The target is orotate phosphoribosyltransferase from Actinomycetota, an enzyme of pyrimidine biosynthesis. Its site is made mostly of loops, with several glycines and a few hydrophobic residues, bordered by helices and an arginine on a strand.

Here is the target sequence, which may be one domain of the enzyme: MSEQMQRPETWQAAFELIRTRGHERREEPFRLASGQLSHDYIDGKFAVDTGERLSVVSRAVADLAAAHGIEFDAVGGLTMGADPLAHGVAMVTGKAWFSVRKEQKQRGREQWIEGTRLQAGDRVLLVDDVISTGGSTELALERIEPLGVVVTGVIPMVDRGDIAAARFAKRGIPFQALVSYRDLGIDPVKDV

And here is our starting design, an 86-residue minibinder: QSRIDISITLVPKGDGYAVSAKIKGGSKALRERLTASFKAAIARAREEEPERLSTLPAVHFLVADWHKSEGLTENVRVTFEAKEAQ

Backbone model:
Amino acid sequence: MSEQMQRPETWQAAFELIRTRGHERREEPFRLASGQLSHDYIDGKFAVDTGERLSVVSRAVADLAAAHGIEFDAVGGLTMGADPLAHGVAMVTGKAWFSVRKEQKQRGREQWIEGTRLQAGDRVLLVDDVISTGGSTELALERIEPLGVVVTGVIPMVDRGDIAAARFAKRGIPFQALVSYRDLGIDPVKDV
Amino acid sequence: QSRIDISITLVPKGDGYAVSAKIKGGSKALRERLTASFKAAIARAREEEPERLSTLPAVHFLVADWHKSEGLTENVRVTFEAKEAQ
């Protein structure tokens, strides 16, 4: 059985955008962030580079979250990859957005966070563009946890393997990729 | 002022999860209150609303509800860890 068993009606249109615009097979391999070689270049920003495309993908993410019982007050992730999707999901749901910085801005309570002021007890959805191992998404998680938020789910636009799912399963956090390497017909990133 | 760390452990049990919390930081009185109220929230769910313990999203929602009901401030960290059934 595939992940398609719990996919909303809006999933197919988003998948087509990601498949046709966000994936490029290349003759020469290149290194992924994991260090592994791949012929499959994936950049989700091309799938959401217009307001209309962003709306289609963002509705699919929101509907996927709802189908899995993932509720949230705010949506965000690590800049810059998460930002387009976080903004789009906020727009289509009316929820707040935030962005997690890679480096500290200044000393202070929210030195890592842009956007809405996250408050203790807020339910947070983490999103991301394309993940290989989930390390960057986990970095975002670790930076918002001290604010007392509850991360209720993680939804990347594309998951390139099985490593991230295992990582968040160990943390007891719901994880649902919008599109997987299986959907795209490409080889998964392997744990080393 | 001191940070309160709430570590939530999730263990598969039957058709759902056994859920416990370990609380560090804050005053002793606060830790005792939070421990008691968390245990009560889990016990009530198990007895009256077992579906709230049946899936990860449901458990996370239950924890968030409990957190908000306690009115805890910005000096709180909530983390989760899943363990295998024994």

The binder meets the site mainly through its third helix, the loop before it and its third strand. Nothing here is measured: the structures are predicted, and every effect on binding is a computed judgement of the modelled interface.

## Mutant 1: F61L

We begin in the binder's third helix with F61L, and the result is a far better predicted binder. The phenylalanine lies against the target's R123, whereas the leucine reaches the target's E71. Nearby, binder P57 picks up a contact with target H68.

Both side chains are hydrophobic, so the difference is probably one of shape. A smaller, branched side chain may settle between these long charged residues more easily than a rigid ring. We carry L61 forward.

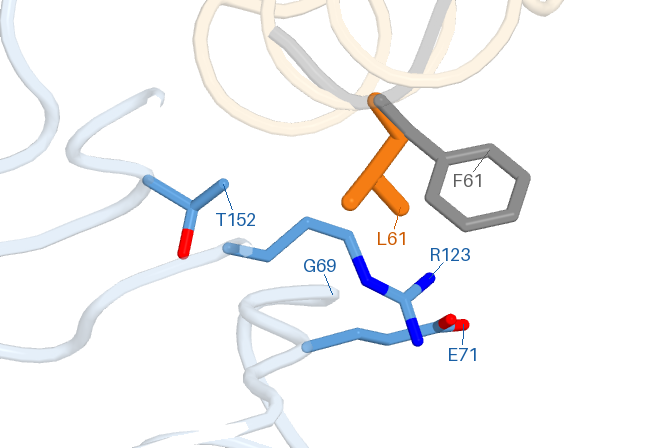
F61L beside target G69, E71, R123 and T152, with the old side chain in gray, the new one in orange and the target's residues in blue. The close-ups each come from a single predicted structure, whose polar contacts are dashed; a bond that most other predictions lack is treated as absent in the text.

## Mutant 2: H67L

Further along that helix we add H67L, and the modelled interface improves. The histidine touches target A120 and G121 and hydrogen bonds to the backbone of G148. The leucine keeps only the G121 contact. Binder H60 gains target V150 but loses I173 and a hydrogen bond to V151, while binder L61 gains R123 and P57 lets go of H68.

So we give up hydrogen bonds and still come out ahead. Perhaps an aliphatic side chain suits the flat glycine surface better than a polar ring does. L67 joins the best design so far.

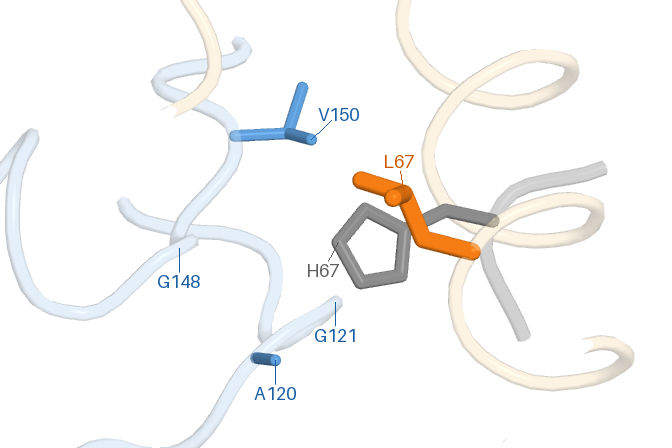
H67L with target A120, G121, G148 and V150.

## Mutant 3: S7A

Next comes S7A, in the binder's first strand, and predicted binding is essentially unchanged. Neither serine nor alanine makes steady contact with the target, so removing the hydroxyl takes nothing from the interface. We keep the serine.

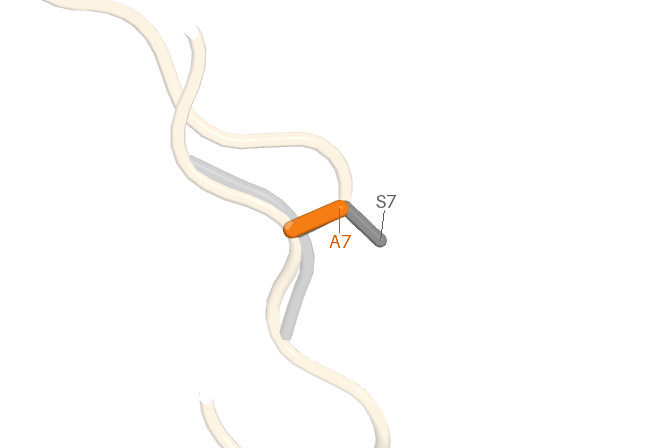
S7A, with no target residue near enough to draw.

## Mutant 4: L30K and S69A

This mutant combines L30K in the first helix with S69A in the third, and it ranks about level with the best design so far. Neither position has a lasting contact with the target, before or after, which may be why even a new positive charge goes unnoticed. Neither substitution is kept.

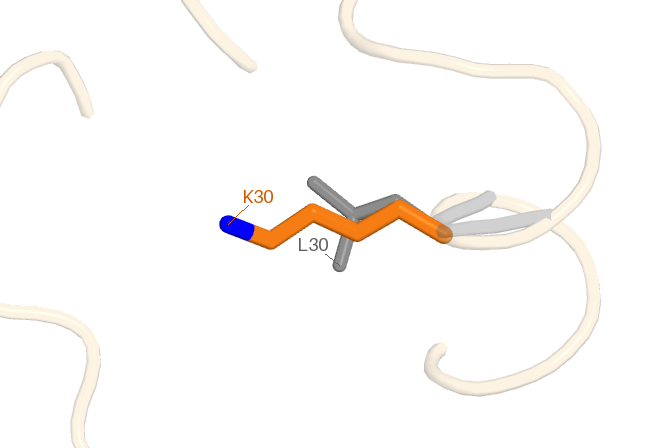
L30K, which has no target residue close enough to show.

## Mutant 5: V59P and R77T

Now take V59P in the third helix together with R77T in the third strand. The pair is predicted to improve binding. Position 59 stays off the target as either residue. At 77, arginine lies against target E145 and P146 and forms a salt bridge with E145; threonine retains both neighbours without the bridge.

Elsewhere, binder R3 gains a hydrogen bond to the backbone of target P146, and binder T73 pairs its backbone with target A120. Binder P57 gains target T152, while H60 loses T152 and P174.

Threonine favors strands, and proline may stiffen the early part of the helix. Either could help seat the binder, but we cannot separate their contributions. Both are carried forward.

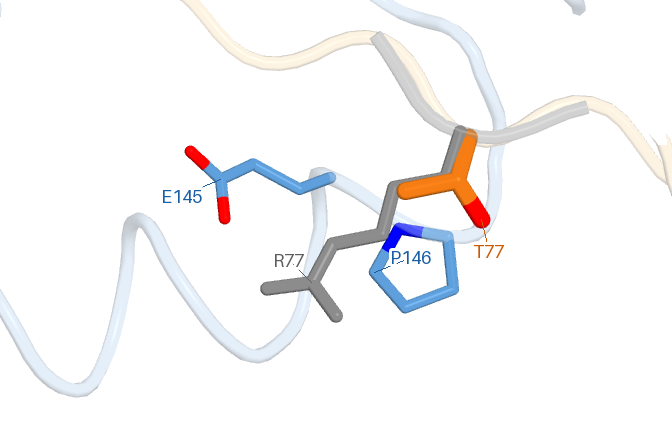
R77T alongside target E145 and P146.

## Mutant 6: L67I and A82S

With L67I and A82S, the modelled interface holds steady. Isoleucine touches target G121, as leucine does, and adds A120. In the third strand, serine keeps alanine's backbone hydrogen bond with target K170, a bond that needs no particular side-chain group. Both look like tolerated exchanges, and we adopt neither.

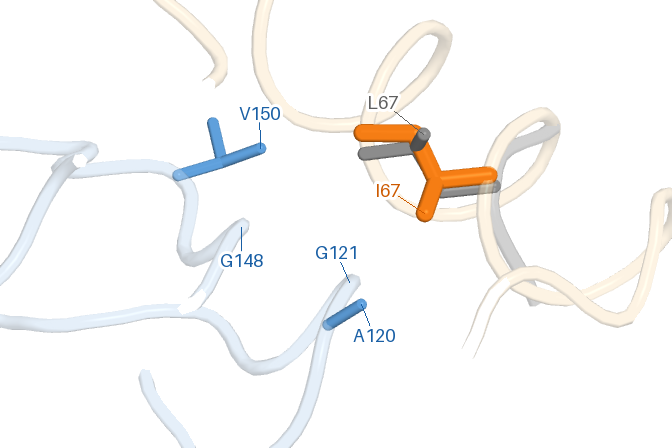
L67I near target A120, G121, G148 and V150.

## Mutant 7: L67V and L72F

Pairing L67V with the loop substitution L72F gives a comparable predicted binder. Valine contacts target A120 as well as G121. Leucine 72 only grazes A120, and phenylalanine has no steady partner. Binder K68, T73 and V76 all lose their links to A120, while the backbone of binder L61 gains a hydrogen bond to target R123.

Position 67 thus seems to accept several branched aliphatic residues, though we see isoleucine and valine only alongside other substitutions. The best design so far stands.

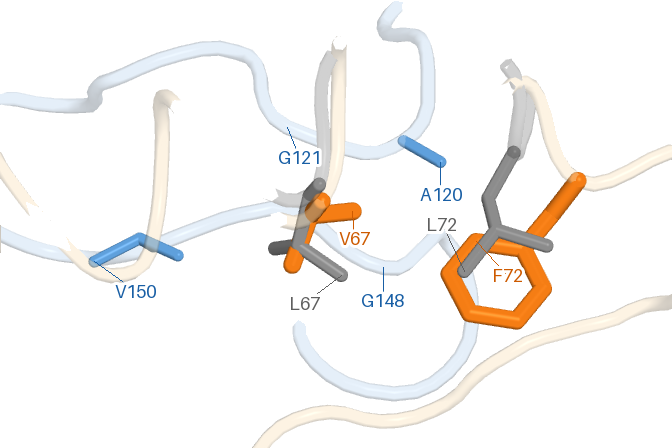
L67V and L72F with target A120, G121, G148 and V150.

## Mutant 8: P57I

We turn to the loop before the third helix with P57I, and the modelled interface deteriorates sharply. Proline nestles among target G69, I70, T152 and P174. Isoleucine keeps all of these but T152. Farther away, binder L10 loses target G172, and binder T73 and V76 lose A120, although L61 gains the backbone hydrogen bond to R123.

Hydrophobicity alone is apparently not enough here. Proline's compact ring restrains the backbone, and it may both fit this patch and position the helix that follows. P57 stays.

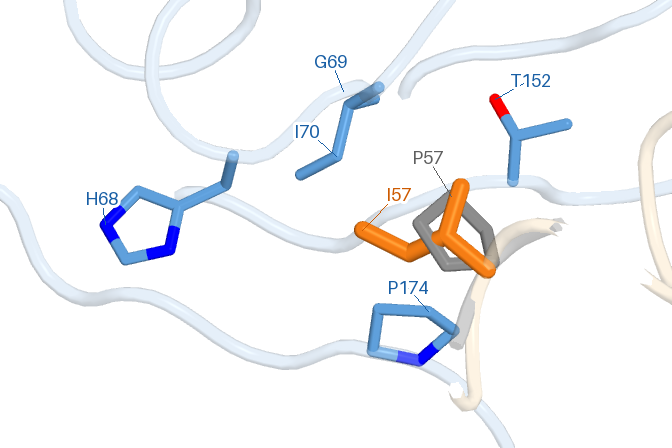
P57I among target H68, G69, I70, T152 and P174.

## Mutant 9: H60S

The substitution H60S, in the third helix, leaves the ranking about where it was. Histidine rests against target V150 and hydrogen bonds to the backbone of G172, whereas serine merely brushes both. Binder L10 also loses G172, and L61 again bonds to target R123.

The contacts alone would suggest a cost, and they do not explain its absence. The histidine appears dispensable, but with nothing gained we leave it in.

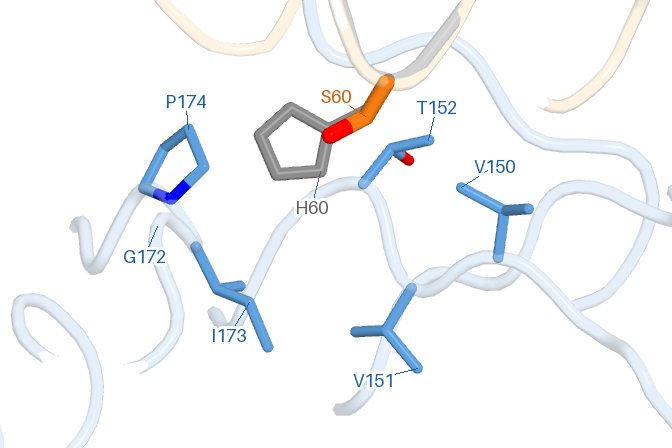
H60S facing target V150, V151, T152, G172, I173 and P174.

## Mutant 10: V76Y

In the third strand, V76Y makes a poorer predicted binder. Tyrosine retains valine's contacts with target A120 and G148, including the backbone hydrogen bond to G148. The losses come on either side: binder T73 and V78 give up their backbone bonds with target A120 and E145, and binder T79 no longer touches E145.

A plausible reading is that the bulky ring pushes the neighbouring backbone away from the target. We stay with valine.

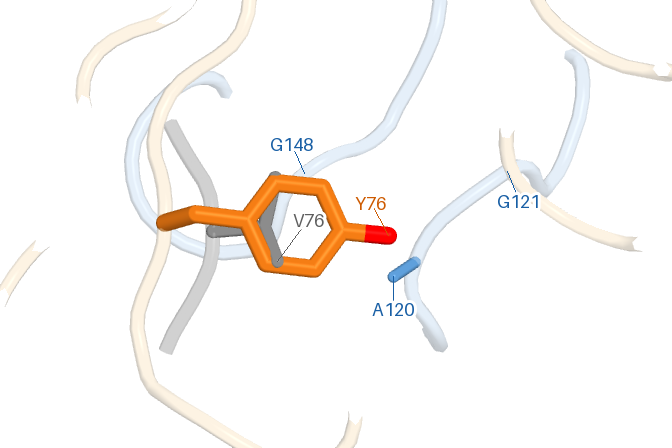
V76Y next to target A120, G121 and G148.

## Mutant 11: P57T and A64L

Combining P57T with A64L is predicted to impair binding severely. Beforehand, the proline sits among target G69, I70, T152 and P174, and the alanine, in the third helix, lies against R123 and V150. Afterwards the binder cannot be placed with confidence, so we have no new contacts to interpret.

Losing the proline may be enough, given P57I. Leucine could also crowd the space that alanine fills, but this mutant cannot tell us. Both substitutions are dropped.

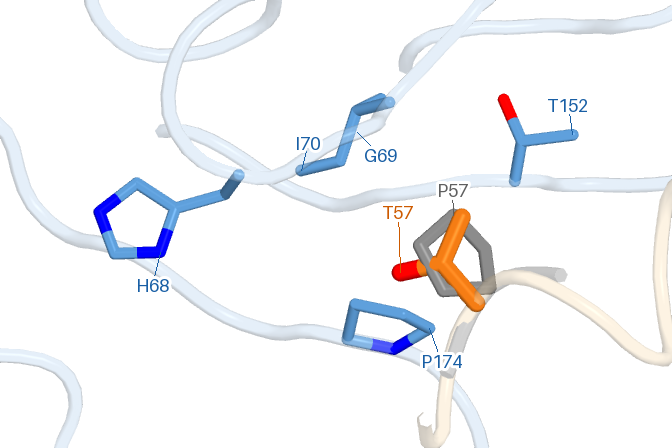
P57T with target H68, G69, I70, T152 and P174.

## Mutant 12: S7A

S7A comes up again, now on a design carrying P59 and T77, and it ranks neither better nor worse. Both residues still lack any steady target contact, and serine remains.

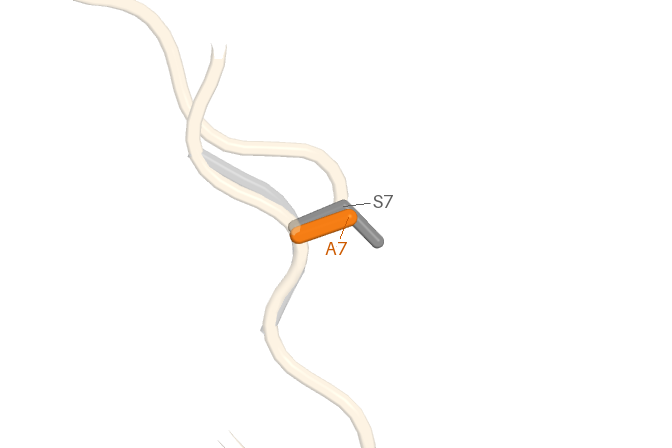
S7A, with no target residue within drawing range.

## Mutant 13: A82P

Late in the third strand, A82P makes little difference to predicted binding. Proline has no amide hydrogen to donate, and alanine's backbone bond with target K170 disappears. Instead the ring lies against K170, R171 and G172. Binder L10 loses target G172, T77 loses P146, and V78 loses its backbone bond with E145.

The new packing may offset those losses. We retain alanine.

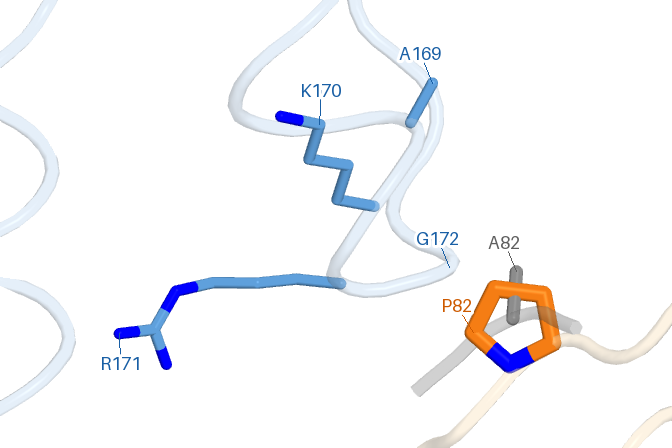
A82P beside target A169, K170, R171 and G172.

## Mutant 14: P57Q and F80H

The mutant carrying P57Q and F80H ranks worse. Glutamine hydrogen bonds to the backbone of target H68 and touches H68, G69 and P174, but lacks proline's contacts with I70 and T152. In the third strand, phenylalanine 80 rests on target V150, while histidine only skims V150 and R171. Binder H60 gains target T152 and I173, and T79 loses E145.

Both substitutions trade nonpolar packing for a polar group, and either could be responsible. We keep neither.

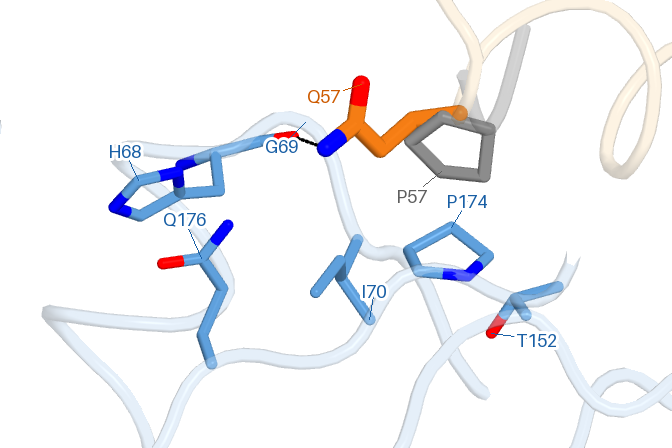
P57Q among target H68, G69, I70, T152, P174 and Q176.

## Mutant 15: V63A and E81D

With V63A in the third helix and E81D in the third strand, the modelled interface is about as good as before. Valine's faint contact with target V150 vanishes with alanine. Aspartate, like glutamate, keeps a negative charge in only glancing contact with target K170, R171 and G172. Both positions seem peripheral, and neither substitution is carried forward.

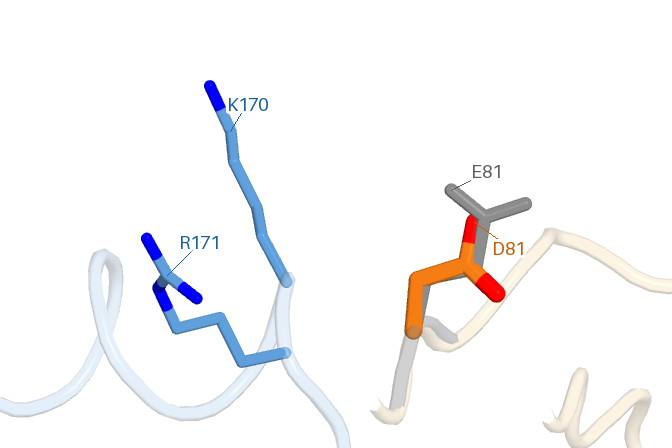
E81D near target K170 and R171.

## The design and its target

The best design overall is mutant 5, carrying F61L, H67L, V59P and R77T. It is a far better predicted binder than the starting design, and its interface is modelled with confidence.

Its sequence is: QSRIDISITLVPKGDGYAVSAKIKGGSKALRERLTASFKAAIARAREEEPERLSTLPAPHLLVADWLKSEGLTENVTVTFEAKEAQ

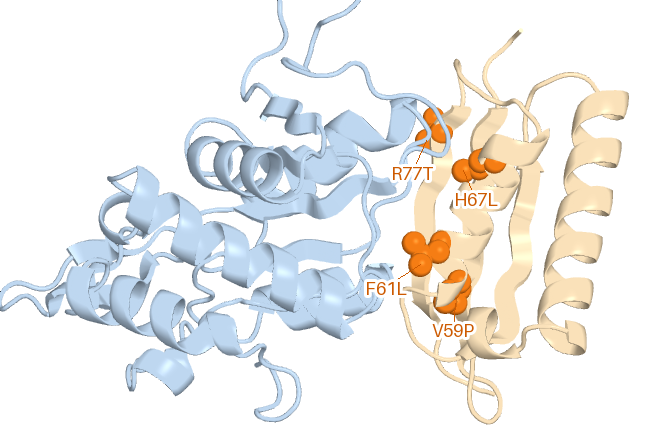
The whole final complex, with the target in pale blue, the binder in pale orange and the side chains that differ from the start as orange spheres.

So what does this target want? The predictions favor compact, nonpolar side chains. They favor proline at binder position 57, against target G69, I70, T152 and P174, since every mutant replacing it ranks worse. They prefer leucine to phenylalanine at 61, beside target E71, R123 and T152, and a branched aliphatic residue to histidine at 67, over target G121.

They also favor a third strand held close, with valine at 76 and backbone bonds from binder T73, V76 and V78 to target A120, G148 and E145. P59 and T77 are supported as a pair, and the salt bridge from 77 is dispensable. Binder A64 and F80, both on target V150, are sensible to keep, though neither is tested alone. Positions 7, 60 and 82 tolerate the substitutions tried.

What the predictions warn against is replacing the proline at 57, an aromatic ring at 61 or 76, and assuming that one more hydrogen bond makes a better interface.